Designing a minibinder against a Bacillota DUF5082 protein

The target is a DUF5082 domain-containing protein from a Bacillota bacterium: MEKKDLKEIINLFRKNIKIIEKRLEIQNGNLNSKKNTIDNFKKPINLNKNEDQTKKVEKMTNDINESIKKNIQYTKKLTNIKDQFDLLYKTNPTDDNIDIIIKKINDDILYLTEKLKIETNKNSKRSTEIQKLFEDIIKI

The starting design is a minibinder of 74 residues: YSADDFENPEQRRLYRRMERFVEKNPEKRESDEIMERMGRAFGELYEKKPKFREIVAGMSGEQIFEQLPGLVKR

Co-folded model of the target and the binder:
Amino acid sequence: MEKKDLKEIINLFRKNIKIIEKRLEIQNGNLNSKKNTIDNFKKPINLNKNEDQTKKVEKMTNDINESIKKNIQYTKKLTNIKDQFDLLYKTNPTDDNIDIIIKKINDDILYLTEKLKIETNKNSKRSTEIQKLFEDIIKI
Amino acid sequence: YSADDFENPEQRRLYRRMERFVEKNPEKRESDEIMERMGRAFGELYEKKPKFREIVAGMSGEQIFEQLPGLVKR
Repeated sequence: MEKKDLKEIINLFRKNIKIIEKRLEIQNGNLNSKKNTIDNFKKPINLNKNEDQTKKVEKMTNDINESIKKNIQYTKKLTNIKDQFDLLYKTNPTDDNIDIIIKKINDDILYLTEKLKIETNKNSKRSTEIQKLFEDIIKI
Repeated sequence: YSADDFENPEQRRLYRRMERFVEKNPEKRESDEIMERMGRAFGELYEKKPKFREIVAGMSGEQIFEQLPGLVKR
């Protein structure tokens, strides 16, 4: 492989790694914010003595906590991708193993990209559900 | 509306939290019409709905901004 071609691959991987890192930061902030919002609903729900609202808050809390655990796992995966990326940067373009390293990094980037797309979709649904629950609790 | 339109100090403080979030994130700002309706709704709900007061008292500016536009866009 020519040095020019490897440099282009490295630049593409660096860009995609930064995109994933940014998405993880945004997702983590969104999850923490939503958890705090749903925690704020608990006191008024107790005053309403509404079992349906209580079940919805508990389900949403559990769902958010599960996604927080997944984000921790995805952050560890990203750290491993960065380590493999550093290895690629130090690899001679003529090394027989270079295609294996490139394929592994690319596959792992695609994996995280798809998993974060799933988590983004979950957050969109959560936002809608939280809004409806908020309106129900305050009786709009 | 702006936070300064609220005479109640707690209302003003809470709405200002939301305004400061929007100032730091101008790309997320709603239209002038929606922002006006948000201020009006915040004032009315804060005065009339005890559960609204209790919930928003625990919210950051970002959290208020996440919930308030949906109340006025229906």

The site spans two helical stretches of the target, Ser33 to Asn48 and Gln131 to Ile138, plus the loop residues Lys139 and Ile140. It mixes hydrophobic side chains, such as Phe41, Pro44, Phe134 and Ile138, with polar ones, and the binder meets it mainly through its third and fourth helices. All structures and binding changes here are computational predictions, unconfirmed by experiment. Substitutions are always in the binder, and the residues they contact are the target's.

1. The first variant changes leucine 45 to tyrosine, glutamate 54 to leucine and glutamine 63 to asparagine. Originally, Leu45 in helix 2 touches Ile140, Glu54 in helix 3 touches Pro44, and Gln63 in helix 4 hydrogen-bonds to the Ser33 backbone. The result is a large predicted loss. No reliable bound arrangement emerges to explain it, and the starting design remains the running best.

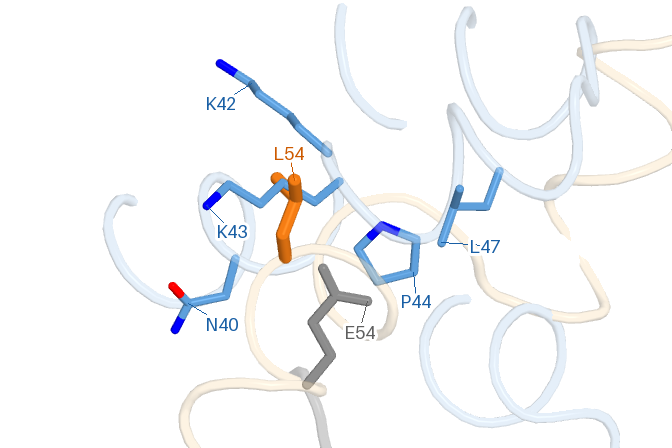
Glutamate 54 to leucine is overlaid on the earlier pose near target Lys43, Pro44 and Leu47, with the old side chain gray, the new one orange and target residues blue. Only one of the repeated predictions is pictured each time, with dashes for its possible hydrogen bonds; the text follows the consensus of the predictions, so the two can differ.

2. Next come glutamate 54 to methionine and glutamine 67 to isoleucine. Glu54 rests on Pro44, while Gln67 in helix 4 lies against Phe134 and hydrogen-bonds through its backbone to Gln131. Predicted binding is stronger, making this the running best. Met54 reaches Lys43, Pro44 and Leu47, and Ile67 keeps its predecessor's contacts. Both plausibly suit nonpolar surfaces better, although their contributions cannot be separated.

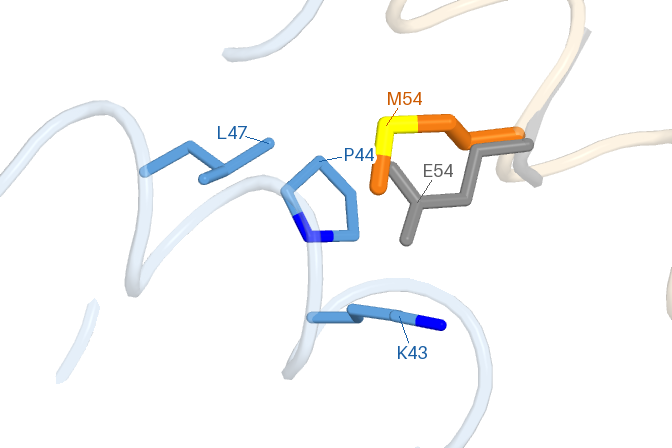
Glutamate 54 to methionine is shown with target Lys43, Pro44 and Leu47.

3. This variant changes isoleucine 55 to valine and glycine 70 to isoleucine. Ile55 in helix 3 sits among Asn40, Phe41, Pro44 and Phe134, whereas Gly70 in helix 4 only grazes Gln131 and Glu135. The pair underperforms badly in silico and is dropped. Val55 keeps only the two phenylalanines, and Ile70 meets Gln131. Either reduced packing at 55 or added bulk at 70 could be responsible.

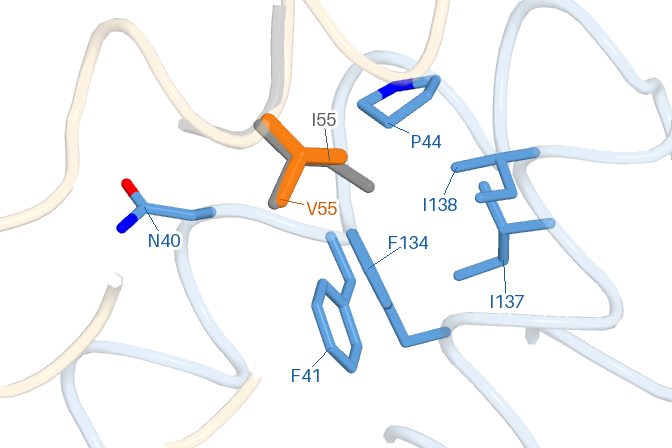
Isoleucine 55 to valine appears among target Asn40, Phe41, Pro44 and Phe134.

4. Here the substitutions are phenylalanine 52 to tyrosine, isoleucine 55 to valine and isoleucine 67 to lysine. All three original residues touch Phe134, and Phe52 in helix 3 also touches Ile138. The combination is expected to hurt greatly and is discarded. The model cannot place the binder with confidence, perhaps because a hydroxyl and a charge suit this hydrophobic patch poorly.

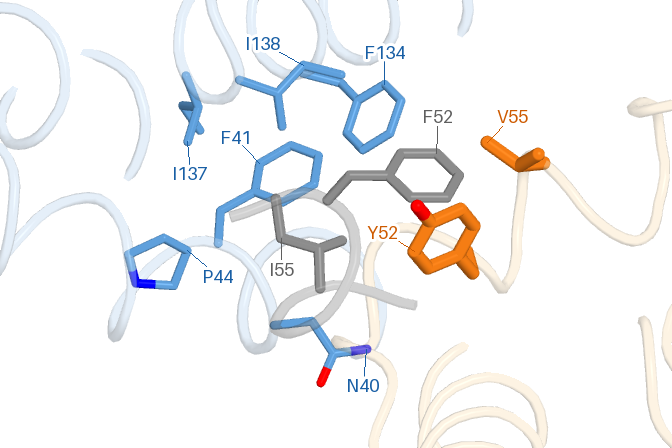
Isoleucine 55 to valine and phenylalanine 52 to tyrosine are overlaid on the earlier pose near target Phe41, Phe134 and Ile138.

5. Phenylalanine 52 to methionine comes with glutamate 62 to proline and glutamine 63 to serine. In the running best, Phe52 contacts Phe134 and Ile138, Glu62 in helix 4 brushes Ser33, and Gln63 hydrogen-bonds to Thr37 and the Ser33 backbone. Predicted binding is far weaker, so none is kept. Without a dependable structure, lost aromatic packing, shorter polar reach and a proline-constrained helix all remain possible causes.

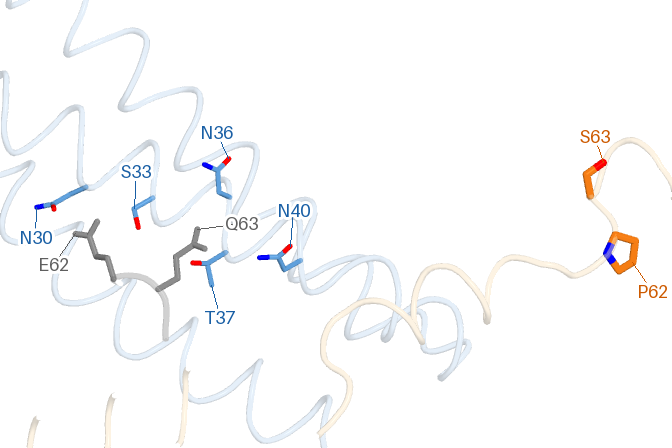
Glutamine 63 to serine and glutamate 62 to proline are overlaid on the earlier pose near target Ser33, Asn36 and Thr37.

6. This variant changes leucine 45 to methionine, glycine 58 to alanine and arginine 74 to histidine. Leu45 touches Ile140, the Gly58 backbone in helix 3 hydrogen-bonds to Asn40, and the terminal Arg74 forms a salt bridge with Glu135. The set is computed to be unfavorable and is dropped. Met45 merely skims Ile138, Ala58 loses the hydrogen bond, and His74 has no lasting contact. Binder Ile55 also leaves Asn40, and any of these losses could matter.

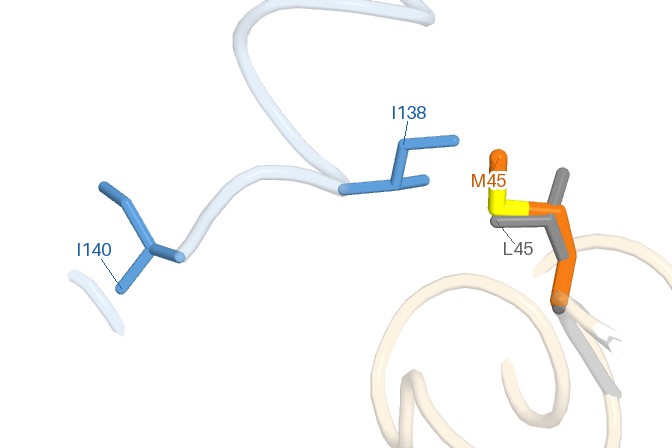
Leucine 45 to methionine is drawn beside target Ile138 and Ile140.

7. Glutamate 66 to arginine reverses a charge in helix 4, where Glu66 lightly touches Ser33, Thr37 and Gln131. Predicted binding is essentially unchanged, and the running best stands. Arg66 only grazes Gln131, suggesting that this position is too peripheral for its charge to matter much.

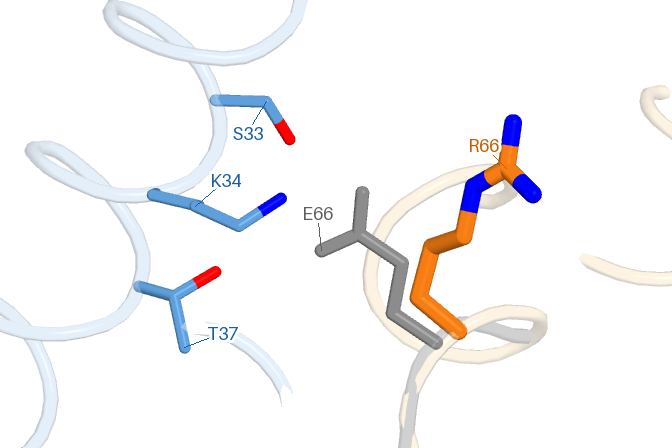
Glutamate 66 to arginine is shown near target Ser33, Lys34 and Thr37.

8. Glutamine 63 to tyrosine is paired with isoleucine 67 to lysine. Gln63 hydrogen-bonds to Ser33 and Thr37, and Ile67 leans on Phe134. A large predicted loss rules the pair out. The binder's placement is uncertain, but a bulky ring may fit the polar site poorly, or lysine may be costly beside Phe134.

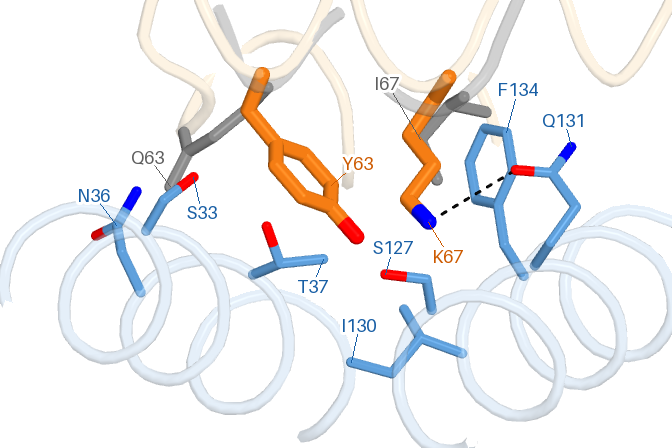
Glutamine 63 to tyrosine and isoleucine 67 to lysine appear with target Ser33, Thr37, Gln131 and Phe134.

9. Lysine 51 to alanine accompanies isoleucine 55 to valine. Lys51 in helix 3 touches Pro44 and Ile138 and hydrogen-bonds to Asn48, while Ile55 spans both target helices. The variant performs about equally in silico and is not adopted. Ala51 contacts Ile137 and Ile138, and Val55 retains all of isoleucine's partners. Valine is thus tolerable here, hinting that its companion substitutions drove the losses in variants 3 and 4, unless Ala51 compensates for it.

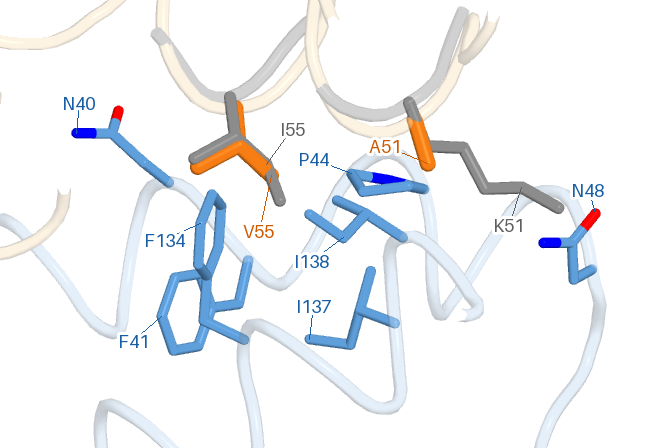
Isoleucine 55 to valine and lysine 51 to alanine are drawn with target Phe41, Pro44, Asn48, Phe134, Ile137 and Ile138.

10. The next substitutions are lysine 49 to methionine and phenylalanine 52 to isoleucine. Lys49, in a loop, hydrogen-bonds to the Lys139 backbone, and Phe52 lies against Phe134 and Ile138. Together they are computed to be strongly unfavorable, and neither is kept. Both new residues rest on Ile138 alone, and neighboring contacts rearrange. Losing the ring against Phe134, the loop hydrogen bond or both is the likely cost.

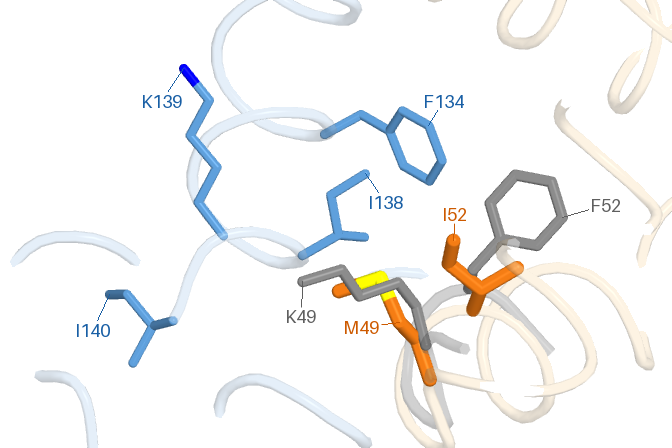
Phenylalanine 52 to isoleucine and lysine 49 to methionine appear beside target Phe134, Ile138, Lys139 and Ile140.

11. Phenylalanine 52 to tyrosine, now alone, adds a hydroxyl to the ring that touches Phe134 and Ile138. Predicted binding is far weaker, so phenylalanine stays. No convincing complex is modelled, possibly because the hydroxyl would be buried without a partner. This substitution could by itself account for variant 4.

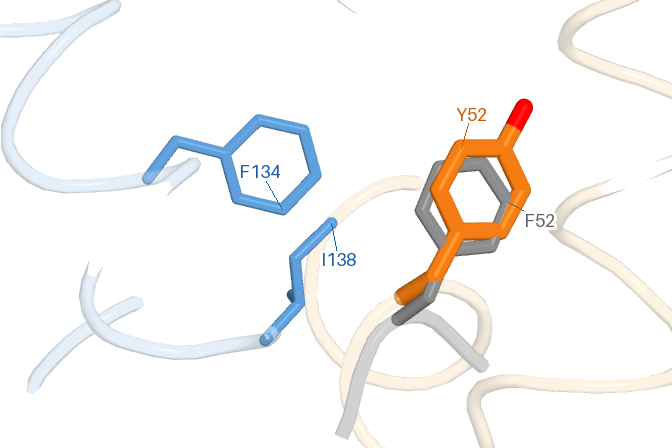
Phenylalanine 52 to tyrosine is shown with target Phe134 and Ile138.

12. Leucine 71 to tyrosine enlarges a helix 4 residue that rests on Phe134 and Glu135. It is expected to hurt and is set aside. Tyr71 keeps both partners, but binder Phe52 loses Ile138 and binder Ile55 loses Asn40. The larger ring seems to disturb packing elsewhere.

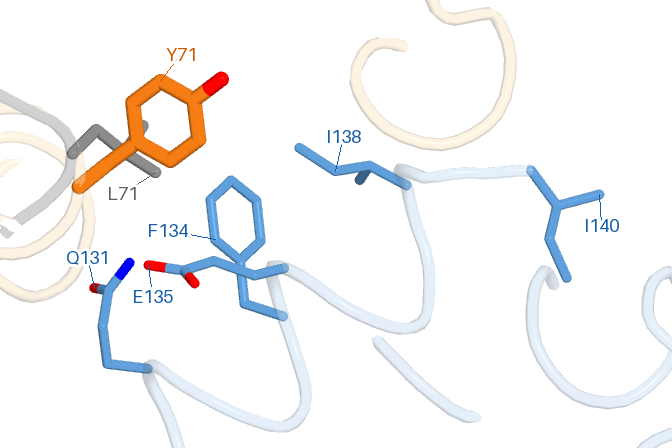
Leucine 71 to tyrosine is drawn near target Gln131, Phe134, Glu135 and Ile138.

13. Lysine 51 to glutamate reverses the charge of the residue touching Pro44, Asn48 and Ile138. This brings a predicted gain and a new running best. Glu51 preserves the Asn48 hydrogen bond, adds contact with Ile137 and forms a salt bridge with Lys139. Since alanine brought no net gain in variant 9, the new charge pair probably matters more than simply removing lysine.

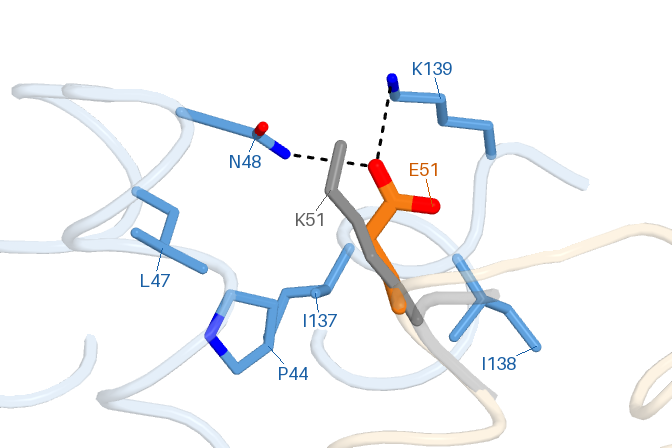
Lysine 51 to glutamate appears with target Pro44, Asn48, Ile137, Ile138 and Lys139.

14. Isoleucine 55 to tryptophan alters the residue nestled among Asn40, Phe41, Pro44 and Phe134. The variant underperforms by a wide margin in silico and is dropped. Trp55 keeps those partners and adds a backbone hydrogen bond to Asn40, so the contacts do not explain the result. The ring may simply be too large.

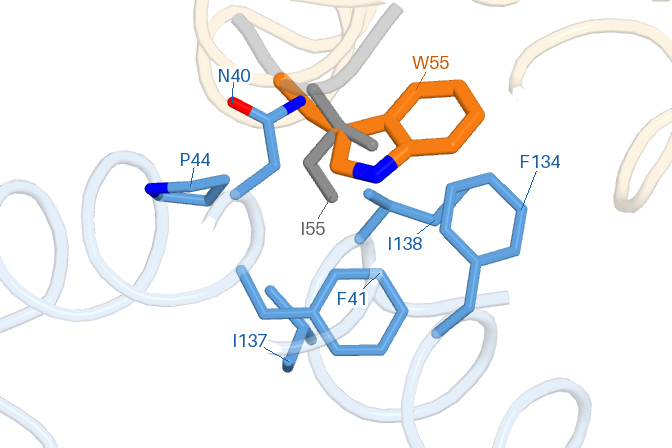
Isoleucine 55 to tryptophan is shown among target Asn40, Phe41, Pro44 and Phe134.

15. This variant changes methionine 59 to phenylalanine, glutamine 63 to lysine and isoleucine 67 to phenylalanine. Met59, in a loop, brushes Thr37, Asn40 and Phe41, Gln63 bonds to Ser33 and Thr37, and Ile67 touches Phe134. The predicted loss is large, leaving the running best in place. The binder shifts, with Phe59 grazing Asn30, Lys63 lacking a steady partner and Phe67 resting on Gln131. Both links to target Lys139 vanish, suggesting that the changes jointly unseat the interface.

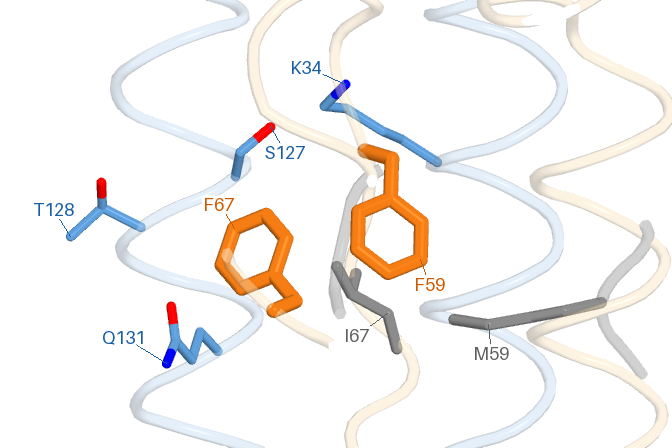
Isoleucine 67 to phenylalanine and methionine 59 to phenylalanine appear near target Lys34, Ser127, Thr128 and Gln131, with the old binder overlaid on the new pose.

16. Glutamate 7 to lysine, glutamate 44 to aspartate and proline 69 to alanine fall in a loop, helix 2 and helix 4, respectively. None of the original residues consistently touches the target. The variant outperforms the running best in silico and replaces it. The new residues also lack steady contacts, though binder Gln63 gains a hydrogen bond to Asn36. Removing proline might steady helix 4, but no single substitution can be credited.

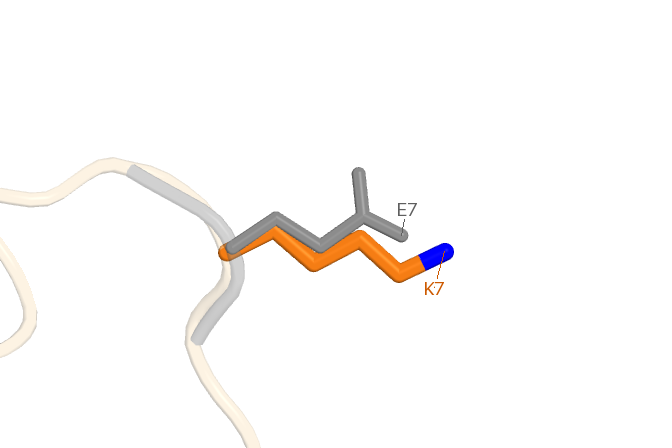
Glutamate 7 to lysine is shown, with no target residue near enough to draw.

Variant 16 is the overall best, with a confidently modelled interface and far stronger predicted binding than the start. It combines the substitutions of variants 2, 13 and 16: YSADDFKNPEQRRLYRRMERFVEKNPEKRESDEIMERMGRAFGDLYEKKPEFRMIVAGMSGEQIFEILAGLVKR

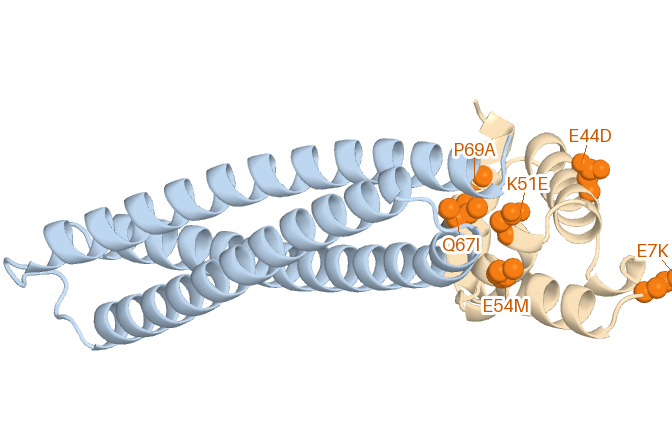
The final complex has the target in pale blue and the binder in pale orange, with side chains that differ from the start as orange spheres.

The predictions favor a closely fitted hydrophobic core, with binder Phe52, Ile55, Ile67 and Leu71 gathered around target Phe134 and binder Met54 against target Lys43, Pro44 and Leu47. Position 52 prefers phenylalanine, while 55, 67 and 71 do best with moderately sized aliphatic side chains.

Around that core, the favored design pairs binder Glu51 with target Lys139 and binder Arg74 with target Glu135. It also keeps hydrogen bonds from binder Gln63 to target Ser33, Asn36 and Thr37, from the binder's Gly58 backbone to target Asn40, and from binder Lys49 to the target's Lys139 backbone. The predictions most directly argue against tyrosine at binder position 52 or 71 and tryptophan at 55. Lysine at 67 and replacements for Gln63 also look risky, although they appear only alongside other substitutions.